The target is the chemotaxis protein methyltransferase CheR from Burkholderiales, possibly a single domain of it: MSKPKRILVADDNRDAADSLAVVLEICGHETCVAYDGQQAVELAEEFGPDIVILDINMPVMDGYEAARSLRHLAGERLVLVAVTGVPMSETREKAADSGFDVHFTKPVELRDLEDAMRVK

The starting nanobody, numbered sequentially along its chain: QVQLVESGGGLVQAGGSLRLSCAASGRTDDTRFMGWFRQAQGKEREFVATILVSIGVTYYTNSVKGRFTISRDDATNTVYLQMNSLKPEDTAIYYCAASNSRVLRAYPIADDYDYWGQGTQVTVSS

In silico complex, binder last:
């Protein structure tokens, strides 16, 4: 059983965000969901997450913009995880430049997320 | 602005069943959870059951698991609580509640819920 974490999940697909949040809650974590990048930044300030999982392609504020804002607000303690529906070759460099610690192509395995939670 | 109206309460003998209904109206698009709390005389409101509206996942307090079932009709924005095998300890005012909360935690608490119905009395006699 992994150590409880506070995890914010941001995805404009509401069912996807809620489904991942439920799985993580079953694993013992407290979760918060955002449905766009602006919500992700606002809710992160209020919720105080240990880990943020961001879909890259979101309306209003994309995942790259959101990641830069979150890194600015929370510093290096925050684990930022990128999740994308496109090949990693198209996103890897930009994700690293935006402050993500880890990134995955959808669908993401729970084990991989648990490993990412231990990066810091 | 969400309005919640409960119905279906009443008097029933132990072992019996009741079905509560909660009709939601107004600005329901942002509602993430709909559920039920109850308050027995002299006690604080306690969580009973809730449903995550988007994907239909349900949560129950331990004392009602296997006896109560929460369900939702998307077309009518109505939530139901089917209460079977009722016990005198289930006697309470039952409140429908709705939440925009983005947080999911193991213990749903009343403070996480933004909108409340007026309550419907359920009385279970011995």
């Amino acid at each position: 059983m992994s150590k409880p974490k506070r995890i914010l999940v941001a995805d404009d697909n509401r069912d996807a965000a809620d489904s991942l949040a439920v799985v993580l809650e079953i694993c013992g974590h407290e979760t918060c969901v955002a449905y766009d990048g602006q919500q992700a930044v606002e809710l992160a300030e209020e919720f105080g997450p240990d880990i943020v999982i961001l879909d890259i392609n979101m309306p209003v504020m994309d995942g790259y913009e959101a990641a830069r804002s979150l890194r600015h607000l929370a510093g290096e303690r925050l684990v930022l995880v990128a999740v994308t529906g496109v090949p990693m070759s198209e996103t890897r460099e930009k994700a690293a430049d935006s402050g993500f610690d880890v990134h995955f192509t959808k669908p993401v395995e729970l084990r991989d997320l648990e490993d990412a939670m231990r990066v810091k | 602005q969400v309005q919640l109206v409960e119905s279906g309460g009443g008097l029933v003998q132990a072992g019996g069943s009741l079905r509560l209904s909660c009709a939601a109206s107004g600005r329901t698009d942002d509602t993430r959870f709909m559920g039920w709390f109850r308050q027995a005389q002299g006690k604080e409101r306690e969580f009973v059951a809730t449903i995550l509206v988007s994907i239909g996942v349900t949560y129950y307090t331990n004392s009602v698991k296997g006896r109560f079932t929460i369900s939702r009709d998307d077309a009518t924005n109505t939530v139901y609580l089917q209460m079977n095998s009722l016990k005198p300890e289930d006697t309470a005012i039952y409140y429908c509640a709705a939440s925009n909360s983005r947080v999911l935690r193991a213990y749903p608490i009343a403070d996480d819920y933004d909108y409340w119905g007026q309550g419907t009395q359920v009385t279970v006699s011995s």

All structures and outcomes here come from computational prediction, and real binding may differ.

## Candidate 1: D30S, I55T, L104Y

The binder's D30 (CDR1) has no steady contact, I55 (CDR2) rests against target D15, D18 and S19, and L104 (CDR3) lies on target V22 and E25 while pairing backbones with T31. Predicted affinity decreases sharply, and no reliable pose emerges. Disturbing two hydrophobic contacts at once may be the cause.

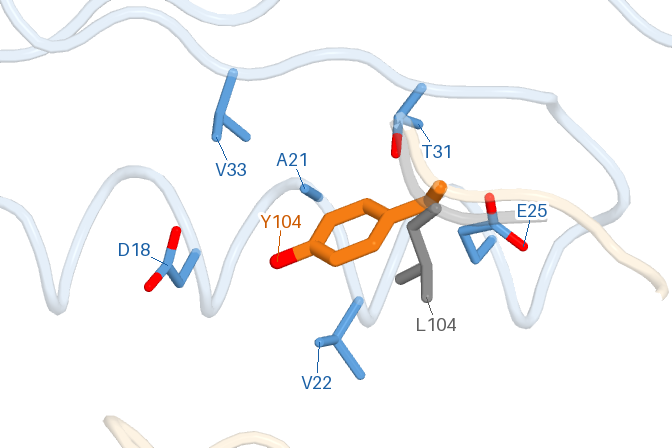
L104Y near target V22, E25 and T31, with the old side chain gray, the new one orange and target residues blue. The close-ups each come from a single predicted structure, whose polar contacts are dashed; the text counts only contacts that most of the models share.

## Candidate 2: D30Y, R32Y

Both mutations are in CDR1, where R32 forms a salt bridge with target D18, touches V33 and hydrogen-bonds to Y35. The result is a large decrease in predicted affinity. The placement is uncertain, plausibly because tyrosine cannot replace arginine's charge.

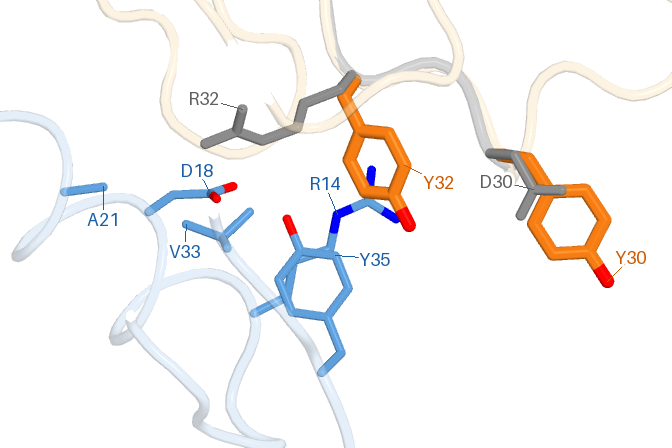
R32Y and D30Y, overlaid on the earlier pose, near target D18 and Y35.

## Candidate 3: L52N

The binder's L52, in CDR2, leans on target D18. With this mutation alone, predicted affinity decreases steeply and the complex loses definition. Asparagine is shorter and polar, so the site probably depends on leucine's nonpolar shape.

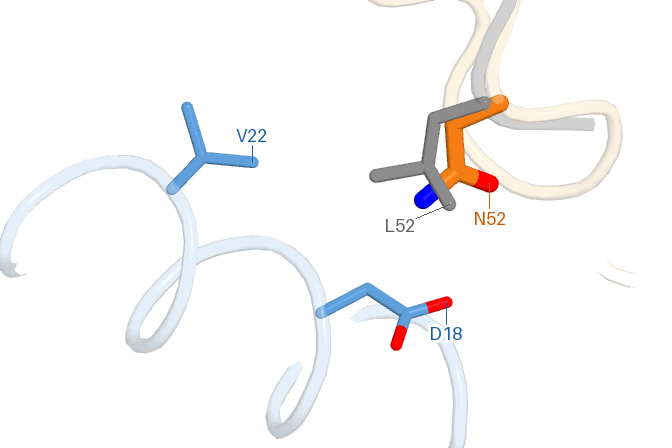
L52N, overlaid on the earlier pose, beside target D18 and V22.

## Candidate 4: D30F, L104W, R105N

Alongside the free D30 and the packed L104, this candidate changes the binder's R105, which makes a salt bridge with target E30. Predicted affinity decreases greatly, with no dependable pose. Tryptophan may be too bulky, and asparagine removes a positive charge facing an acidic surface.

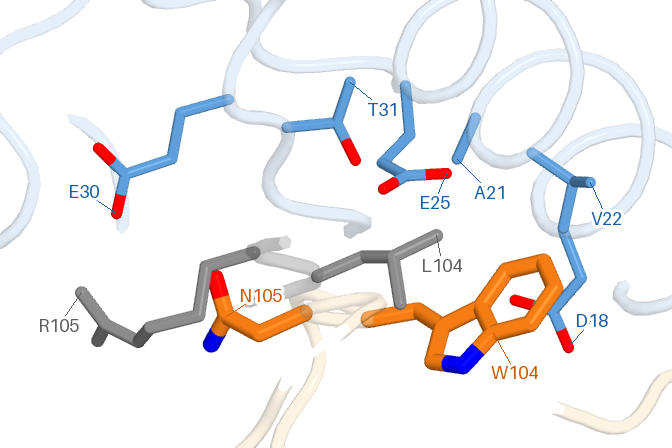
L104W and R105N, overlaid on the earlier pose, near target V22, E25 and E30.

## Candidate 5: R32K, I55M

These conservative mutations replace two binder residues that meet target D18: R32 by a salt bridge, I55 by packing. There is a steep decrease in predicted affinity, and the pose is unresolved. Charge and hydrophobicity survive, so arginine's hydrogen-bonding geometry or isoleucine's branching may matter.

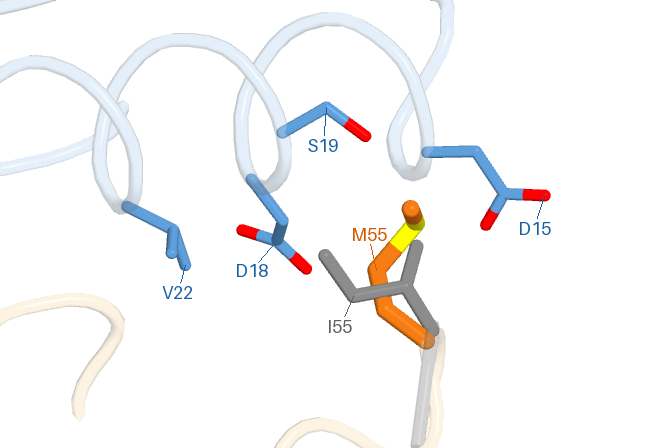
I55M, overlaid on the earlier pose, near target D15, D18 and S19.

## Candidate 6: V53W, S101T, R102H

The binder's V53 and S101 have no steady contacts. R102, in CDR3, pairs backbones with target V33, lies against V33, Y35 and L43, and hydrogen-bonds to Q39. Predicted affinity increases, and all three mutations enter the best design so far.

H102 retains the backbone pairing and the Y35 and L43 contacts, trading the Q39 bond for another to V33's backbone. Its compact ring may suit this strand, though W53 and T101, still without steady contacts, could help by shaping their loops.

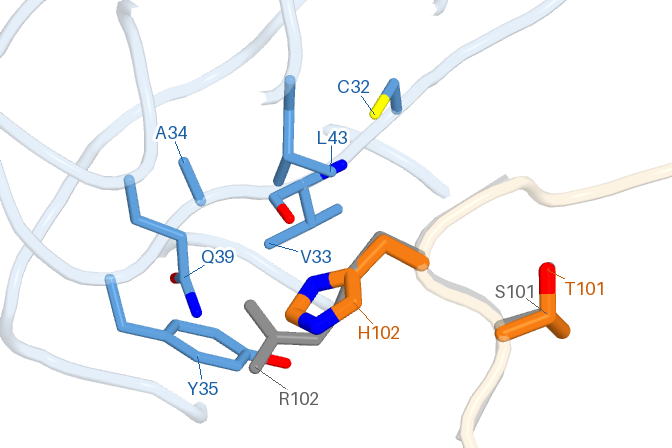
R102H and S101T near target V33, Y35, Q39 and L43.

## Candidate 7: L52Y, V103H

The binder's L52 touches target D18, while V103 nestles against target E30, C32 and F47. Predicted affinity decreases heavily, leaving no convincing pose. Both replacements are larger, more polar rings, which may fit poorly where aliphatic side chains sat.

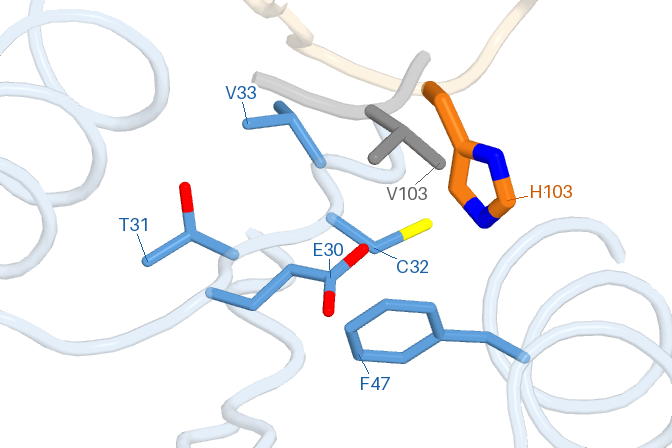
V103H, overlaid on the earlier pose, near target E30, C32 and F47.

## Candidate 8: L104N

In the best design so far, L104 covers target A21, V22 and E25 and pairs backbones with T31. This single mutation brings a large decrease in predicted affinity. The binder shifts, and N104 only grazes target T31 and V33, suggesting that hydrophobic packing on the helix holds CDR3 in place.

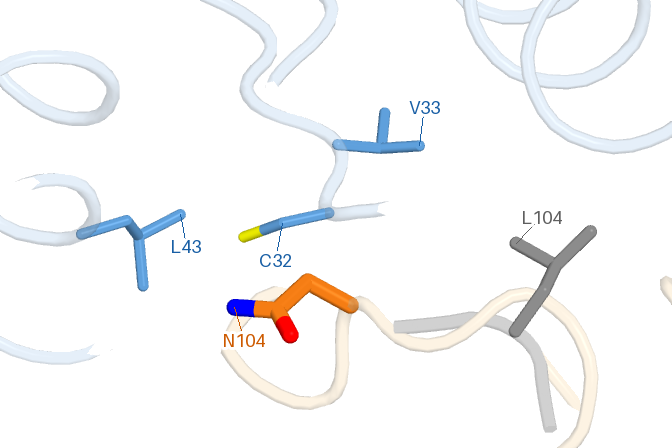
L104N near target C32, V33 and L43, with the old binder overlaid on the new pose.

## Candidate 9: R32Y, S54K

The binder's R32 and S54 (CDR2) both engage target D18, through a salt bridge and a hydrogen bond respectively. Predicted affinity decreases sharply, and no clear pose forms. Although lysine could pair with aspartate, it may be too long to do so from serine's position.

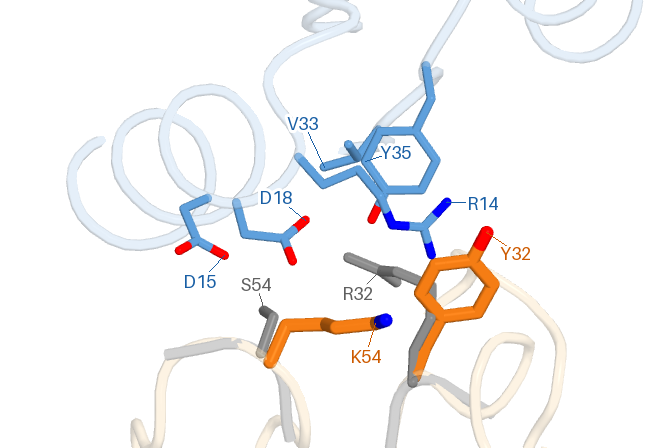
R32Y and S54K, overlaid on the earlier pose, near target D15, D18 and Y35.

## Candidate 10: L52I, R105K

Here the binder's L52 is the contact with target D18, and R105 the salt bridge to target E30. Predicted affinity decreases. I52 merely brushes target D18 and V22, and K105 finds no steady partner. A new hydrogen bond from binder Y59 to target E25 apparently cannot compensate.

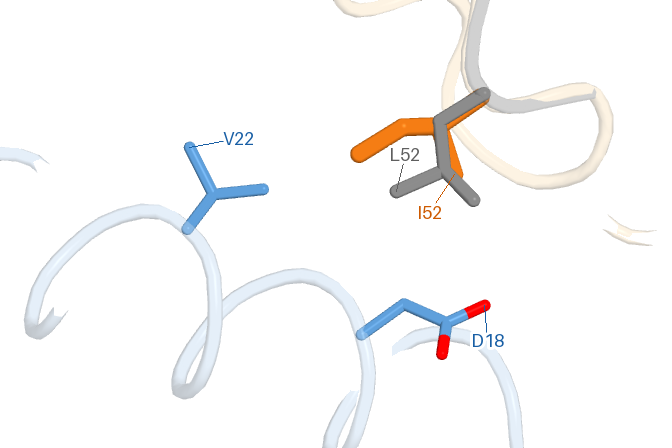
L52I beside target D18 and V22.

## Candidate 11: S54Q, I55T, L104S

The binder's S54 hydrogen-bonds to target D18, while I55 and L104 pack along the same helix. A large decrease in predicted affinity follows, without a trustworthy pose. Two hydrophobic side chains become small and polar, probably stripping away much of the packing.

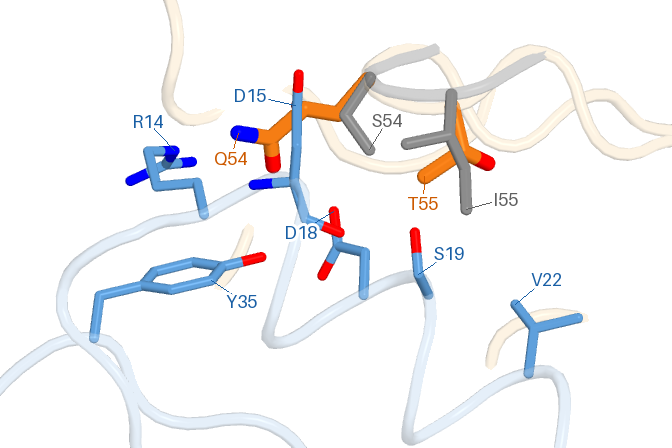
I55T and S54Q, overlaid on the earlier pose, near target D15, D18 and S19.

## Candidate 12: D29A, S54Y, H102D

The backbone of binder D29 (CDR1) hydrogen-bonds to target R14, S54 bonds to target D18, and H102 follows the strand at target V33. Predicted affinity decreases drastically, and the placement is unclear. Tyrosine may crowd D18, while aspartate is a poor substitute for a ring against target Y35 and L43.

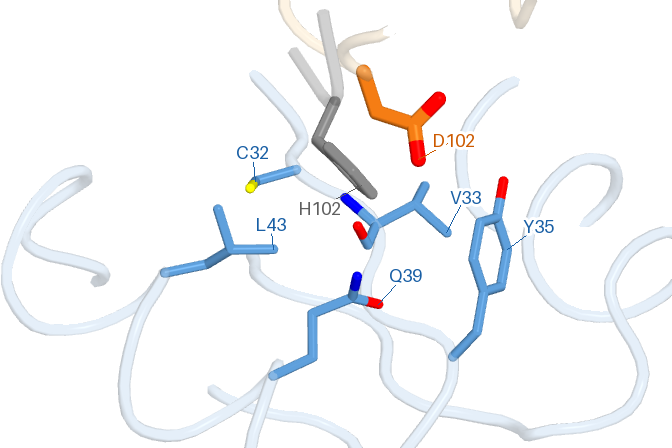
H102D, overlaid on the earlier pose, near target V33, Y35 and L43.

## Candidate 13: L104I, R105K

The binder's L104 sits on target A21, V22 and E25, next to R105 and its salt bridge with target E30. Predicted affinity increases, so both mutations join the best design so far.

I104 keeps all of leucine's contacts, including the T31 backbone bond, while K105 only skims target E25. The salt bridge therefore looks dispensable, which casts suspicion on L52I in candidate 10. Isoleucine's branching may favor a strand-like backbone, but the contacts do not explain the gain.

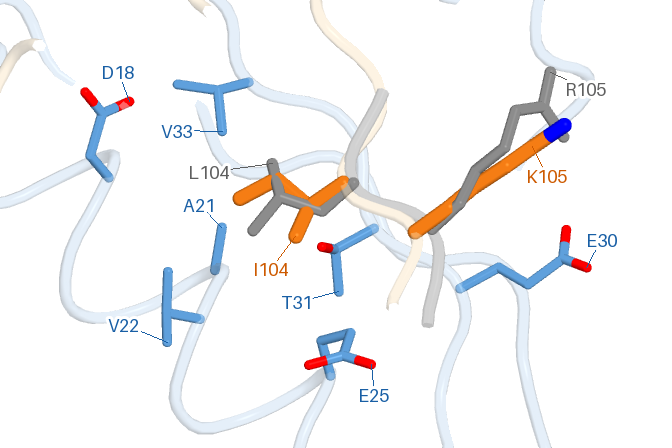
L104I and R105K near target A21, V22, E25, E30 and T31.

## Candidate 14: S54T, H102R

The binder's S54 bonds to target D18, and H102, which reverts to arginine, makes two hydrogen bonds to target V33. Predicted affinity decreases steeply. T54 keeps its bond, but R102 loses the strand and just brushes target E46. That points toward position 102, although arginine paired well there at the start, so the surrounding mutations probably matter too.

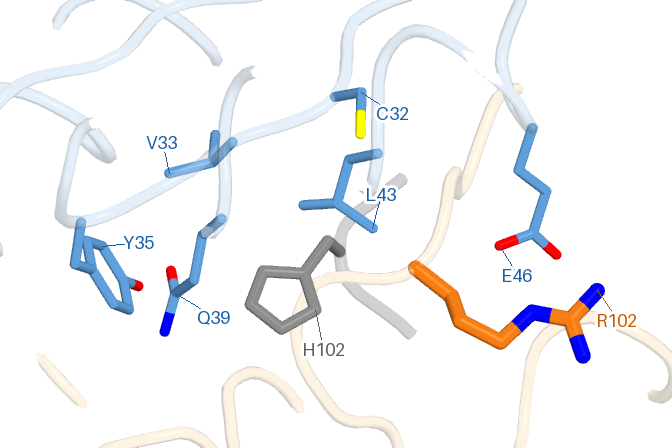
H102R near target V33, Y35, L43 and E46.

## Candidate 15: I55K, I104T

The binder's I55 and I104 cover the target helix between D15 and E25. Their replacement causes a large decrease in predicted affinity, with no settled pose. Threonine keeps the branching and lysine complements nearby acids, but neither is likely to match isoleucine's nonpolar packing.

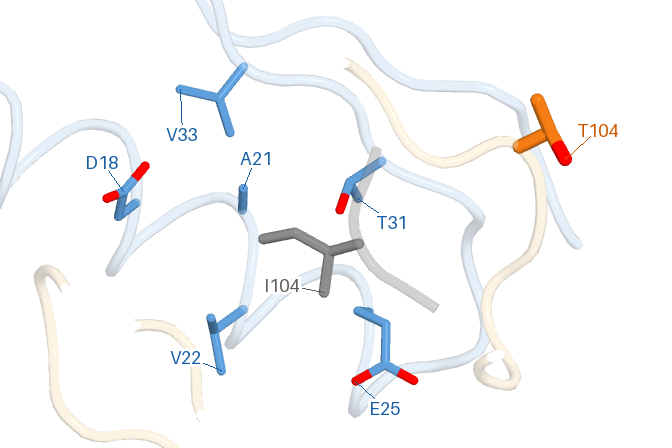
I104T, overlaid on the earlier pose, near target A21, V22 and E25.

## Candidate 16: D112K

The binder's D112, in CDR3, has no steady target contact. Predicted affinity increases, and the mutation is kept. K112 makes no steady contact either, but binder K105 now rests on target E30 and D29 regains its backbone bond to target R14. Reversing the charge may suit this acidic face at long range, or may adjust the loop.

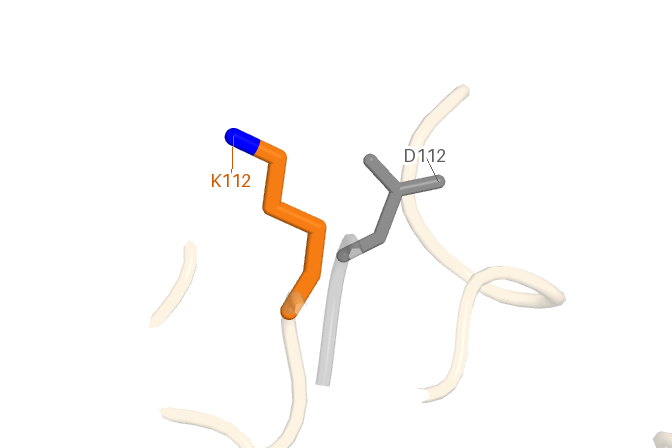
D112K, with no target residue close enough to draw.

## What this target wants

The best design overall carries V53W, S101T, R102H, L104I, R105K and D112K. Its modelled interface is confident, and its predicted affinity is far above the starting design's.

Final sequence: QVQLVESGGGLVQAGGSLRLSCAASGRTDDTRFMGWFRQAQGKEREFVATILWSIGVTYYTNSVKGRFTISRDDATNTVYLQMNSLKPEDTAIYYCAASNTHVIKAYPIADKYDYWGQGTQVTVSS

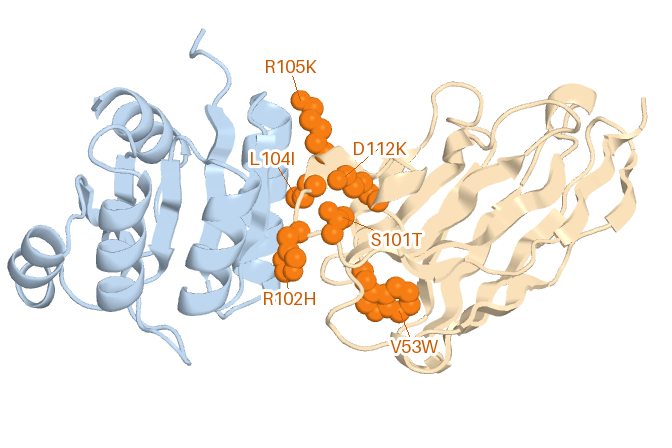
The final complex, with the target pale blue, the binder pale orange and mutated side chains as orange spheres.

The predictions favor a binder that surrounds target D18 with arginine at 32, serine at 54, leucine at 52 and isoleucine at 55, while V57 covers target V22. In CDR3, they favor backbone pairing with target V33 and T31, supported by histidine at 102, valine at 103 against target C32 and F47, and isoleucine or leucine at 104 on the helix. Lysine serves at 105 without a salt bridge, and improves on aspartate at 112.

They disfavor polar replacements at binder positions 52 and 104, the clearest lessons because single mutations isolate them. Designs with large rings at 52, 54 or 104, or with R32 or I55 replaced, also fare poorly, though each carries other mutations that may share the blame.